Single-residue edits to a minibinder against an NTF2 family protein

The target is a nuclear transport factor 2 (NTF2) family protein from Geodermatophilaceae, possibly one domain of the full protein. The binding site spans strands, helices and loops, including the C-terminal tail. All structures and binding effects described here are computed, and none is measured.

Target sequence: MSSAEATDVLAVMGVLNRYAWALDTRDWEGLREVFAADLRADYGAFTVAGVDEMVERMRTSHAHVDSTQHLIGGHDVRVDGDTARTRCQVIATLRRAGRPPRTYRTGAWYADELVRTAAGWRIAVRTATGIWSEGDREVLRPPEP

Starting sequence of the 86-residue minibinder: MKTAKEVIEEIRRILRENGVEEGKEKAREVLKEFGKQAKFTPELVKELLDGLFDVLYEFIPYNYPPPVNQYLEFMEMVMEIRREQQ

Computed backbone of the complex, before any changes:
């Protein structure tokens, strides 16, 4: 692996980790530094076309929880010129405040295709595969209006 | 007279047979018809929303991310019917 290839591997891993930070700091617009404008994503239960839809879906699905932590790891990265293919694992913990606080956890895999743009690497294609979930699913329920 | 439990079971069957996206409009019609025969009191609304949450969550056991947006769509359907009754 060349020095240029190693630099690209680190940059690609950085994009994957920035995804988690954007979610966990509620920086929804920061997802535009993660995903390509013409993103295509398949999460099983739904698909996403374009980064605008991804931003909106992430914002609305997390609006009612008090905190989240998305731990990304197990990176498998293959760079080929201006494209990259990756796999990683994610464990997401979602919580609502209370006494005791309530917790929901889920694990998944991401398979991603990234492209190099003038502004850096971006995820252009994502397939998410759910593996497990546990905990208090009432954490996930939005309040009635 | 249908009960909320019977309505929820009908929606479960619809989503199982058609999938969530294709079955969503059929489920809406079931809820609309139920609204013609029953007043959507706060108690009935809670029963419907609890049941819909269970259906969506159990329908996709490895659902990632969780089906929050789909639940929000069903919640709006129920609340729209309640508003129309007023």
């Amino acid at each position: 692996m060349s020095s240029a290839e190693a630099t690209d591997v680190l940059a690609v891993m950085g994009v994957l980790n920035r995804y988690a930070w954007a979610l966990d700091t509620r920086d929804w617009e920061g997802l535009r530094e993660v995903f390509a404008a013409d993103l295509r994503a398949d999460y099983g239960a739904f698909t996403v076309a374009g980064v605008d839809e991804m931003v909106e879906r992430m914002r609305t699905s997390h609006a009612h929880v008090d905190s989240t932590q998305h731990l990304i790891g197990g990176h498998d990265v293959r760079v080929d010129g201006d494209t990259a293919r990756t796999r990683c694992q994610v464990i997401a913990t979602l919580r609502r405040a209370g006494r005791p606080p309530r917790t929901y956890r889920t694990g998944a895999w991401y398979a991603d295709e990234l492209v190099r743009t003038a502004a850096g690497w971006r995820i252009a294609v994502r397939t998410a595969t759910g593996i497990w979930s546990e905990g208090d699913r009432e954490v996930l329920r939005p309040p009635e209006p | 007279m249908k009960t909320a439990k019977e309505v929820i079971e009908e929606i479960r069957r619809i989503l199982r047979e058609n999938g969530v996206e294709e079955g969503k409009e059929k489920a809406r019609e079931v809820l609309k018809e139920f609204g013609k025969q029953a007043k959507f009191t706060p108690e009935l609304v809670k029963e419907l929303l609890d049941g819909l949450f269970d259906v969506l969550y159990e329908f996709i056991p490895y659902n990632y991310p969780p089906p929050v947006n789909q639940y929000l769509e069903f919640m709006e359907m129920v609340m729209e019917i309640r508003r129309e009754q007023q």

The starting binder meets the target through helix 3, helix 4 and the loop between them, with salt bridges from its D50 and D54 to target R141 and R137, respectively. Each round makes one edit to the parent sequence, meaning the best design up to that point.

Round 1. With Y57Q, predicted binding drops sharply. Binder Y57, in helix 3, rests against target R137, whereas the glutamine variant cannot be placed on the target with confidence. The loss of a broad ring beside the arginine is a plausible cause. The starting design remains the parent sequence.

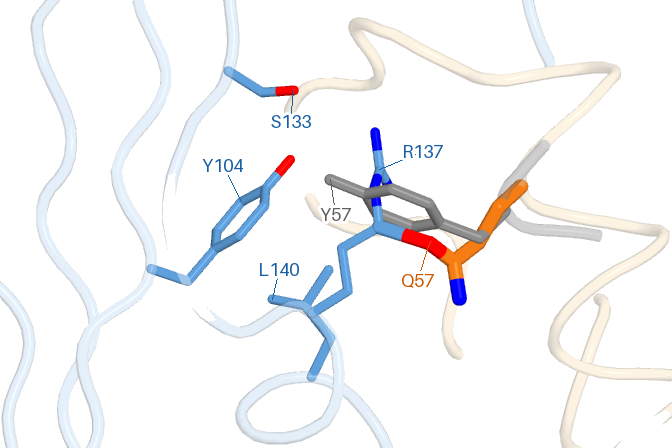
Y57Q with target Y104, S133, R137 and L140; in all close-ups the old side chain is gray, the new one orange and target residues blue. Each close-up shows one of several predicted models, with close polar atoms joined by dashes; the text goes by what most predictions agree on, which may be fewer bonds.

Round 2. As a result of P66A, a large amount of predicted affinity is gained. The proline, early in helix 4, touches target L140, while the alanine lies against target F46. Binder E21 now reaches target A45 and the backbone of F46 and T47, and binder Y64 leaves target A108 and Y110. Removing the rigid proline ring appears to let the binder settle differently. P66A is carried forward.

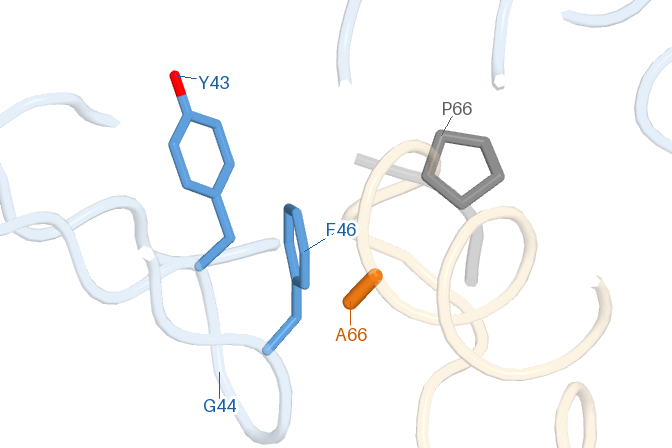
P66A with target Y43, G44 and F46, the old binder laid onto the new pose.

Round 3. The edit is P61Q, and predicted affinity worsens greatly. The backbone of this loop proline hydrogen-bonds to target Y104 and S133. Glutamine makes no lasting contact, and binder E21 loses its hold on target A45 to T47. Proline probably keeps the loop in a shape that presents its backbone to the target.

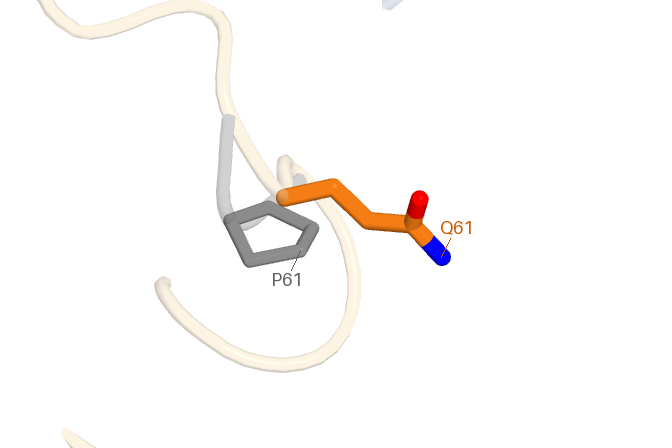
Close-up of P61Q, with no target residue near enough to be drawn.

Round 4. Predicted affinity after N63V stands far below that of the parent sequence. In the binder loop, N63 hydrogen-bonds to the backbone of target Y43 and A128. Valine sits against target Y43, A128 and T129, but its side chain cannot form hydrogen bonds. Nonpolar contact seems a poor substitute for the amide here.

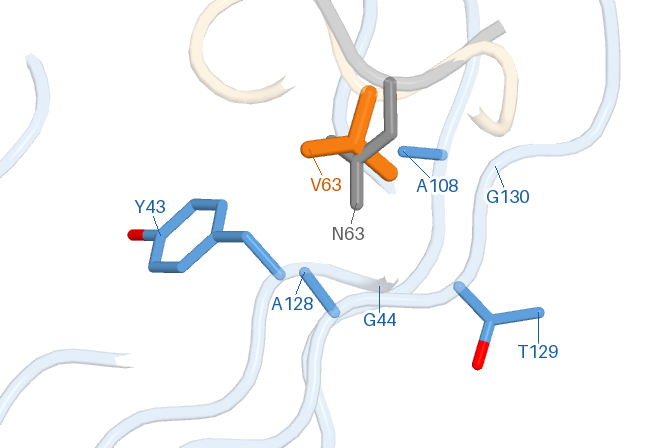
N63V with target Y43, G44, A108, A128, T129 and G130.

Round 5. The L72Q variant is predicted to bind much more weakly than the parent sequence. Binder L72, in helix 4, touches target T60, S61 and P142, and glutamine keeps only P142. Contacts shift elsewhere too, with binder P61 losing its bond to target Y104. A nonpolar side chain likely fits better between this target helix and the tail.

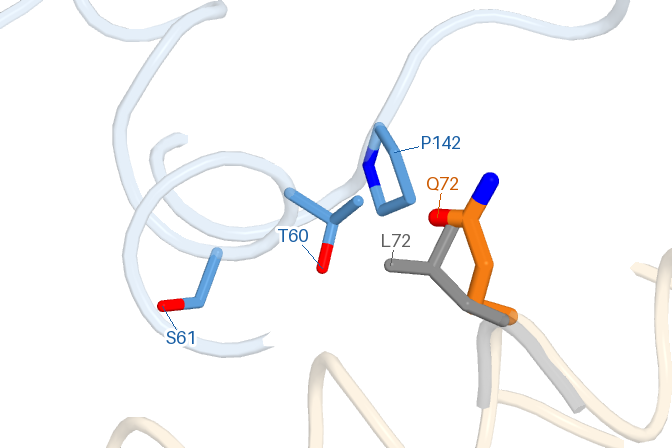
L72Q with target T60, S61 and P142.

Round 6. When Y57F is made, predicted binding goes up. Phenylalanine keeps the helix 3 ring against target R137 and L140 but gives up tyrosine's hydrogen bond and contact with target Y104. Binder Y64 now touches Y104, and binder N69 gains hydrogen bonds to target T60 and the R57 backbone. The hydroxyl thus appears dispensable, and the benefit may come from these adjustments. Y57F joins P66A in the parent sequence.

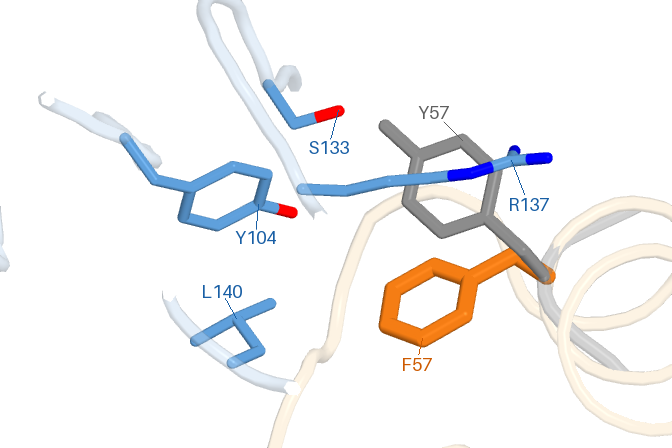
Y57F with target Y104, S133, R137 and L140.

Round 7. A66L brings a large loss of predicted affinity. The helix 4 alanine nestles against target Y43 and F46, whereas leucine finds no stable partner. Binder N63 also loses target G130 and its bond to the A128 backbone. Together with the proline result, this suggests a tight space that suits a very small side chain.

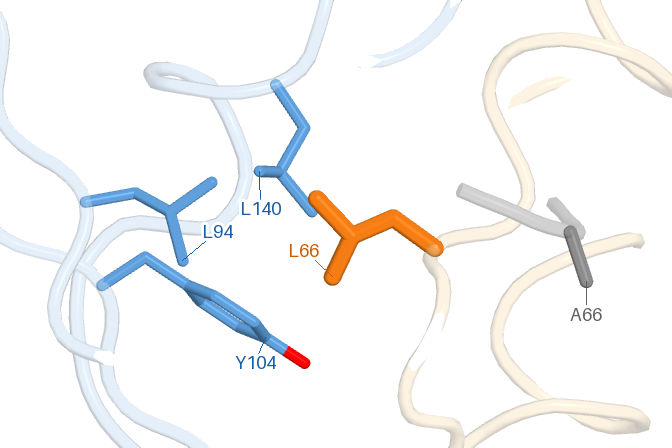
A66L with target L94, Y104 and L140, the old binder laid onto the new pose.

Round 8. The edit is N63H, and predicted affinity worsens. Histidine at this loop position touches target Y43, A108 and Y110 and hydrogen-bonds to Y110. Like valine, however, it lacks asparagine's bonds to the backbone of target Y43 and A128. Those particular bonds seem to matter more than polarity alone.

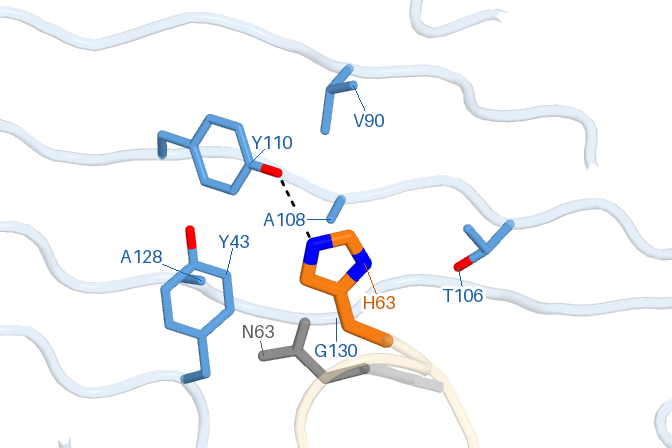
N63H with target Y43, V90, T106, A108, Y110, A128 and G130.

Round 9. After Y71V, predicted affinity falls well short of that of the parent sequence. Binder Y71, in helix 4, lies along target R141 and P142 and hydrogen-bonds to R141. Valine reaches only P142, presumably because it is too short. Binder K46 gains a salt bridge with target E144, but binder D50 comes close to that same negative charge.

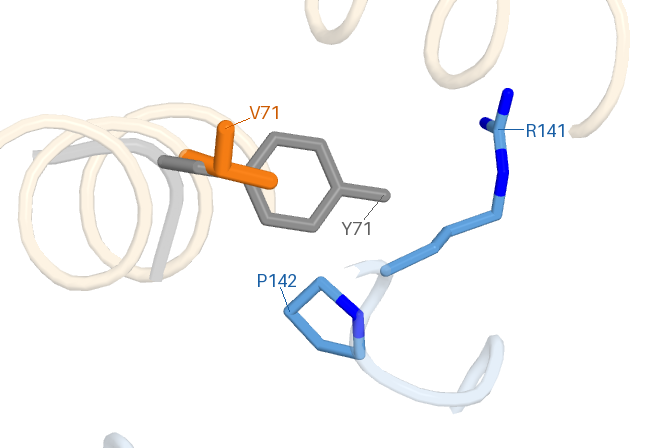
Y71V with target R141 and P142.

Round 10. As a variant of the parent sequence, F53L is a weaker predicted binder. Binder F53, in helix 3, contacts target R137 and R141, and leucine retains only R141. Binder N69 also loses its hydrogen bonds to target R57 and T60. A flat aromatic face probably spans the arginines better than a branched aliphatic chain.

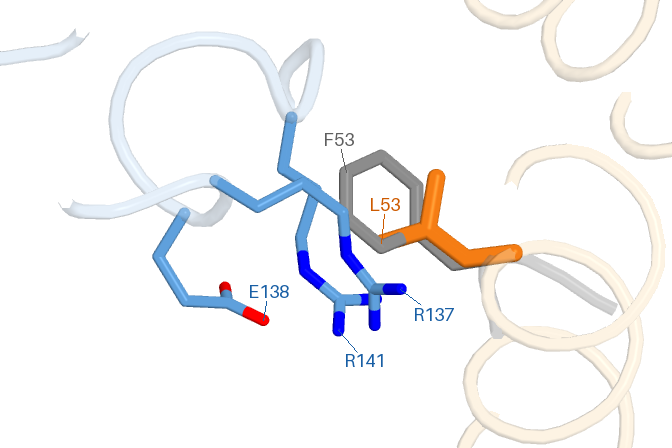
F53L with target R137, E138 and R141.

Round 11. With Y62F, predicted binding stays about the same. Either ring at this loop position lies along the target strand from G130 to S133, and the backbone hydrogen bond to target T106 persists. The hydroxyl appears to add little. The parent sequence keeps Y62.

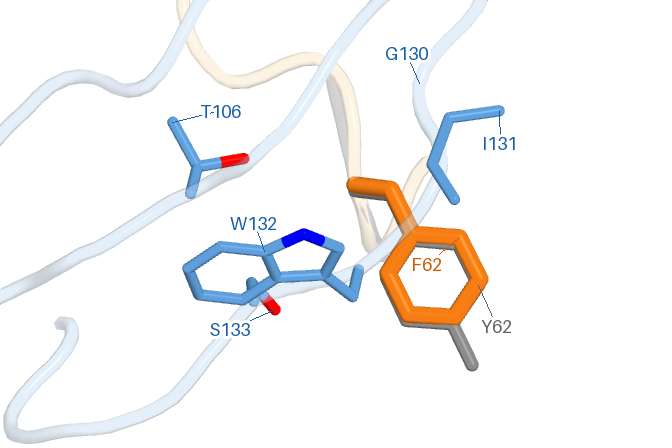
Y62F with target T106, G130, I131, W132 and S133.

Round 12. V78L yields no appreciable gain or loss of predicted affinity. Neither side chain at this helix 4 position makes sustained contact with the target, which likely explains the tolerance despite a few contact changes elsewhere. The parent sequence keeps V78.

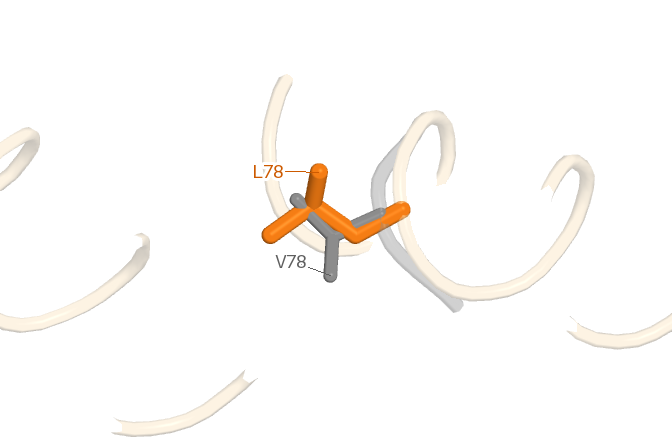
Close-up of V78L, with no target residue near enough to be drawn.

Round 13. The edit is Y64S, and predicted affinity worsens markedly. At the start of helix 4, binder Y64 sits among target H62, L94, Y104, T106 and L140 and hydrogen-bonds to target H62 and H70. Serine only grazes this pocket, and neighboring binder N63 loses its bond to target A128. Tyrosine seems to act as an anchor, filling the space while delivering a hydroxyl to the histidines.

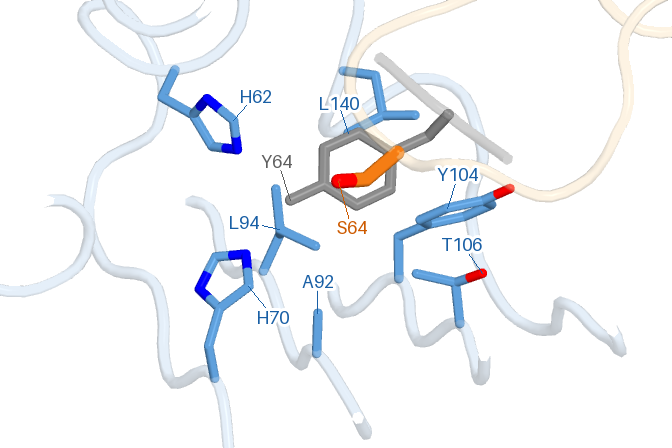
Y64S with target H62, H70, A92, L94, Y104, T106 and L140.

Round 14. Predicted affinity after F57D stands far below that of the parent sequence. Aspartate in helix 3 still touches target R137 and forms a salt bridge with R141, but it loses L140. Meanwhile, binder D50 loses its own bridge to R141, and binder F53 leaves R137. The new charge appears to replace an existing ion pair at the expense of nonpolar contact.

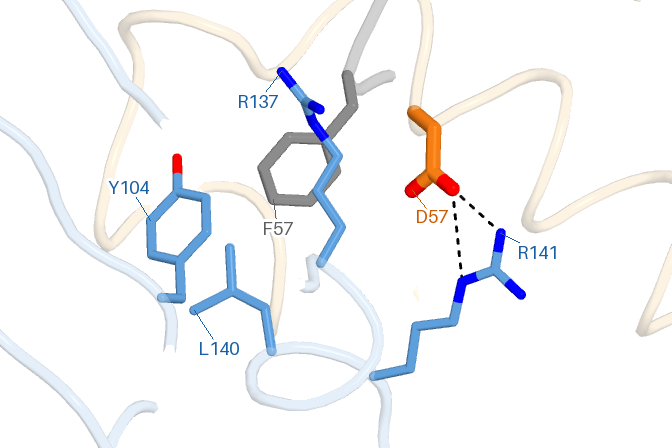
F57D with target Y104, R137, L140 and R141.

Round 15. The F53Q variant is a much weaker predicted binder than the parent sequence. Glutamine in helix 3 touches and hydrogen-bonds to target R141 but, like leucine, misses R137. Binder Y64 also loses contact with target Y104. The added hydrogen bond does not seem to repay the loss of the ring.

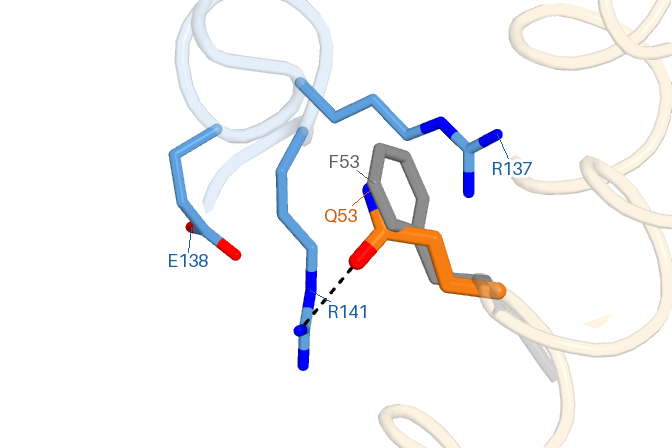
F53Q with target R137, E138 and R141.

Round 16. When F57H is made, predicted binding goes down. Histidine stays against target R137 but loses L140, which binder F53 now touches. The smaller, more polar ring is probably a poorer partner for the leucine side chain.

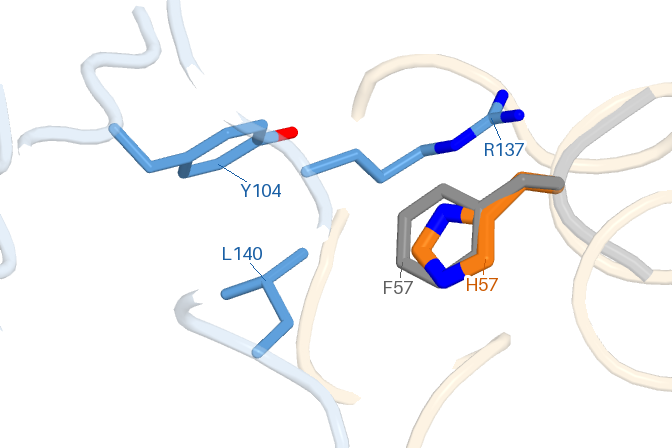
F57H with target Y104, R137 and L140.

Round 17. As a result of F53A, much predicted affinity is lost. Alanine retains contact with target R141 only, and binder N69 again loses its bonds to target R57 and T60. Every replacement tried at this helix 3 position gives up target R137, which supports a need for the ring's reach.

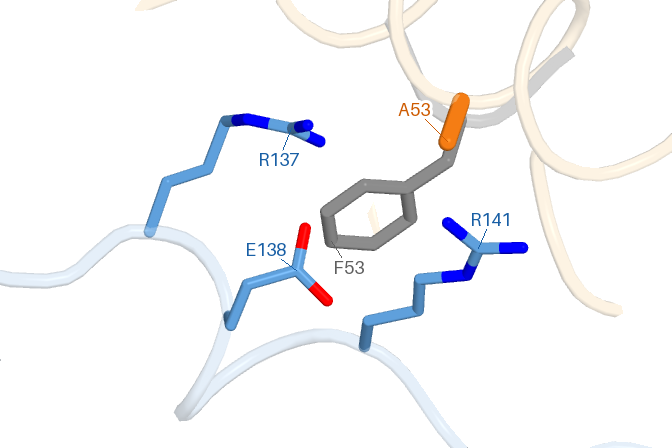
F53A with target R137, E138 and R141.

Round 18. The edit is F57M, and predicted affinity worsens. Methionine touches target R137 and L140 just as phenylalanine does, so its own contacts do not explain the result. Elsewhere, binder Y64 loses target Y104 and binder M79 loses target E144. A flexible chain may support the interface less well than a rigid ring.

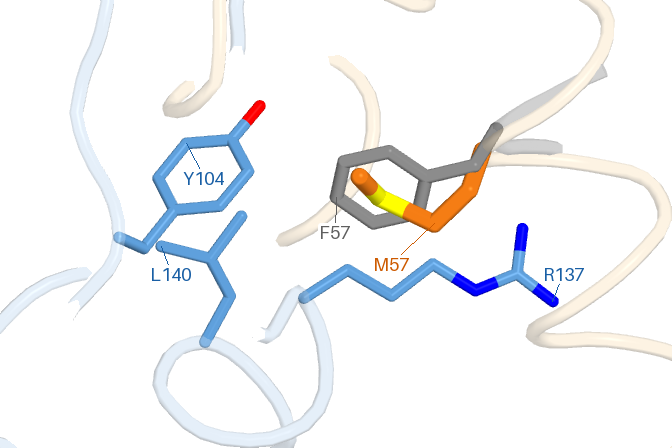
F57M with target Y104, R137 and L140.

Round 19. Predicted affinity after F57T stands below that of the parent sequence. Threonine hydrogen-bonds to target R137 but does not reach L140, and binder D54 loses its salt bridge with R137. As with aspartate, new polar bonding seems not to compensate for the missing ring. The parent sequence keeps F57.

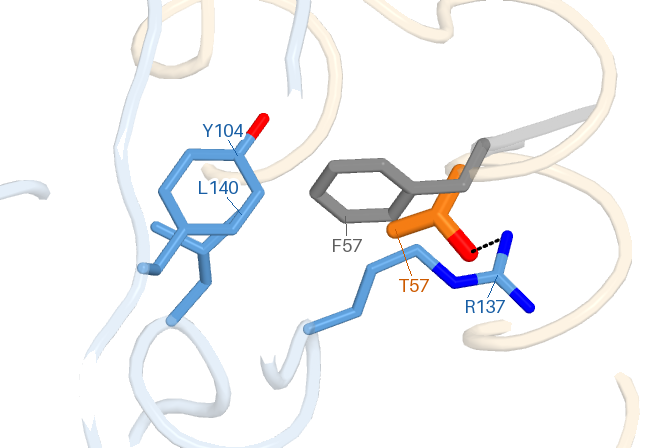
F57T with target Y104, R137 and L140.

The best design overall carries P66A and Y57F. Its predicted binding is far better than that of the starting design, and its interface is modelled with confidence.

Final sequence: MKTAKEVIEEIRRILRENGVEEGKEKAREVLKEFGKQAKFTPELVKELLDGLFDVLFEFIPYNYPAPVNQYLEFMEMVMEIRREQQ

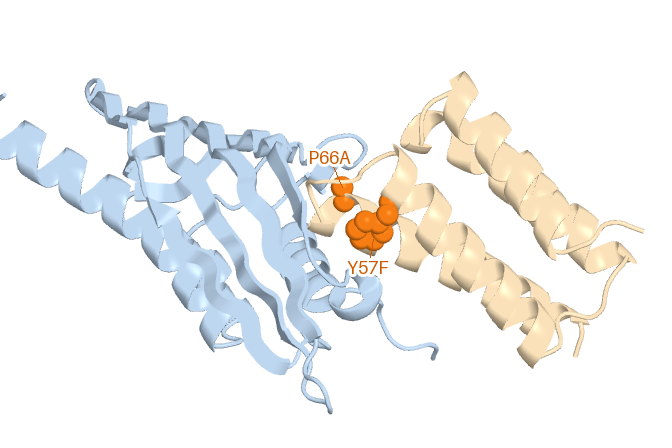
The final complex, with the target in pale blue, the binder in pale orange and side chains that differ from the start as orange spheres.

Against target R137, L140 and R141, the predictions favor aromatic rings at binder positions 53 and 57. Phenylalanine does best among the residues tried at each, and the aliphatic, polar or acidic replacements all lower predicted binding. Binder D50 and D54 supply salt bridges to the arginines, although neither is tested by an edit.

In the binder loop, the predictions favor P61 for its apparent shaping of the backbone and N63 for its bonds to the backbone of target Y43 and A128. Position 62 accepts either tyrosine or phenylalanine. In helix 4, they favor Y64 in the pocket by target H62 and H70, a small alanine at 66 against target Y43 and F46, Y71 along target R141 and P142, and nonpolar L72 between target T60 and P142. Position 78, away from the target, tolerates valine or leucine.

The changes to avoid, on these predictions, are shrinking the aromatic anchors, placing proline or a bulky residue at 66, and trading a well-fitted nonpolar side chain for an extra hydrogen bond or charge.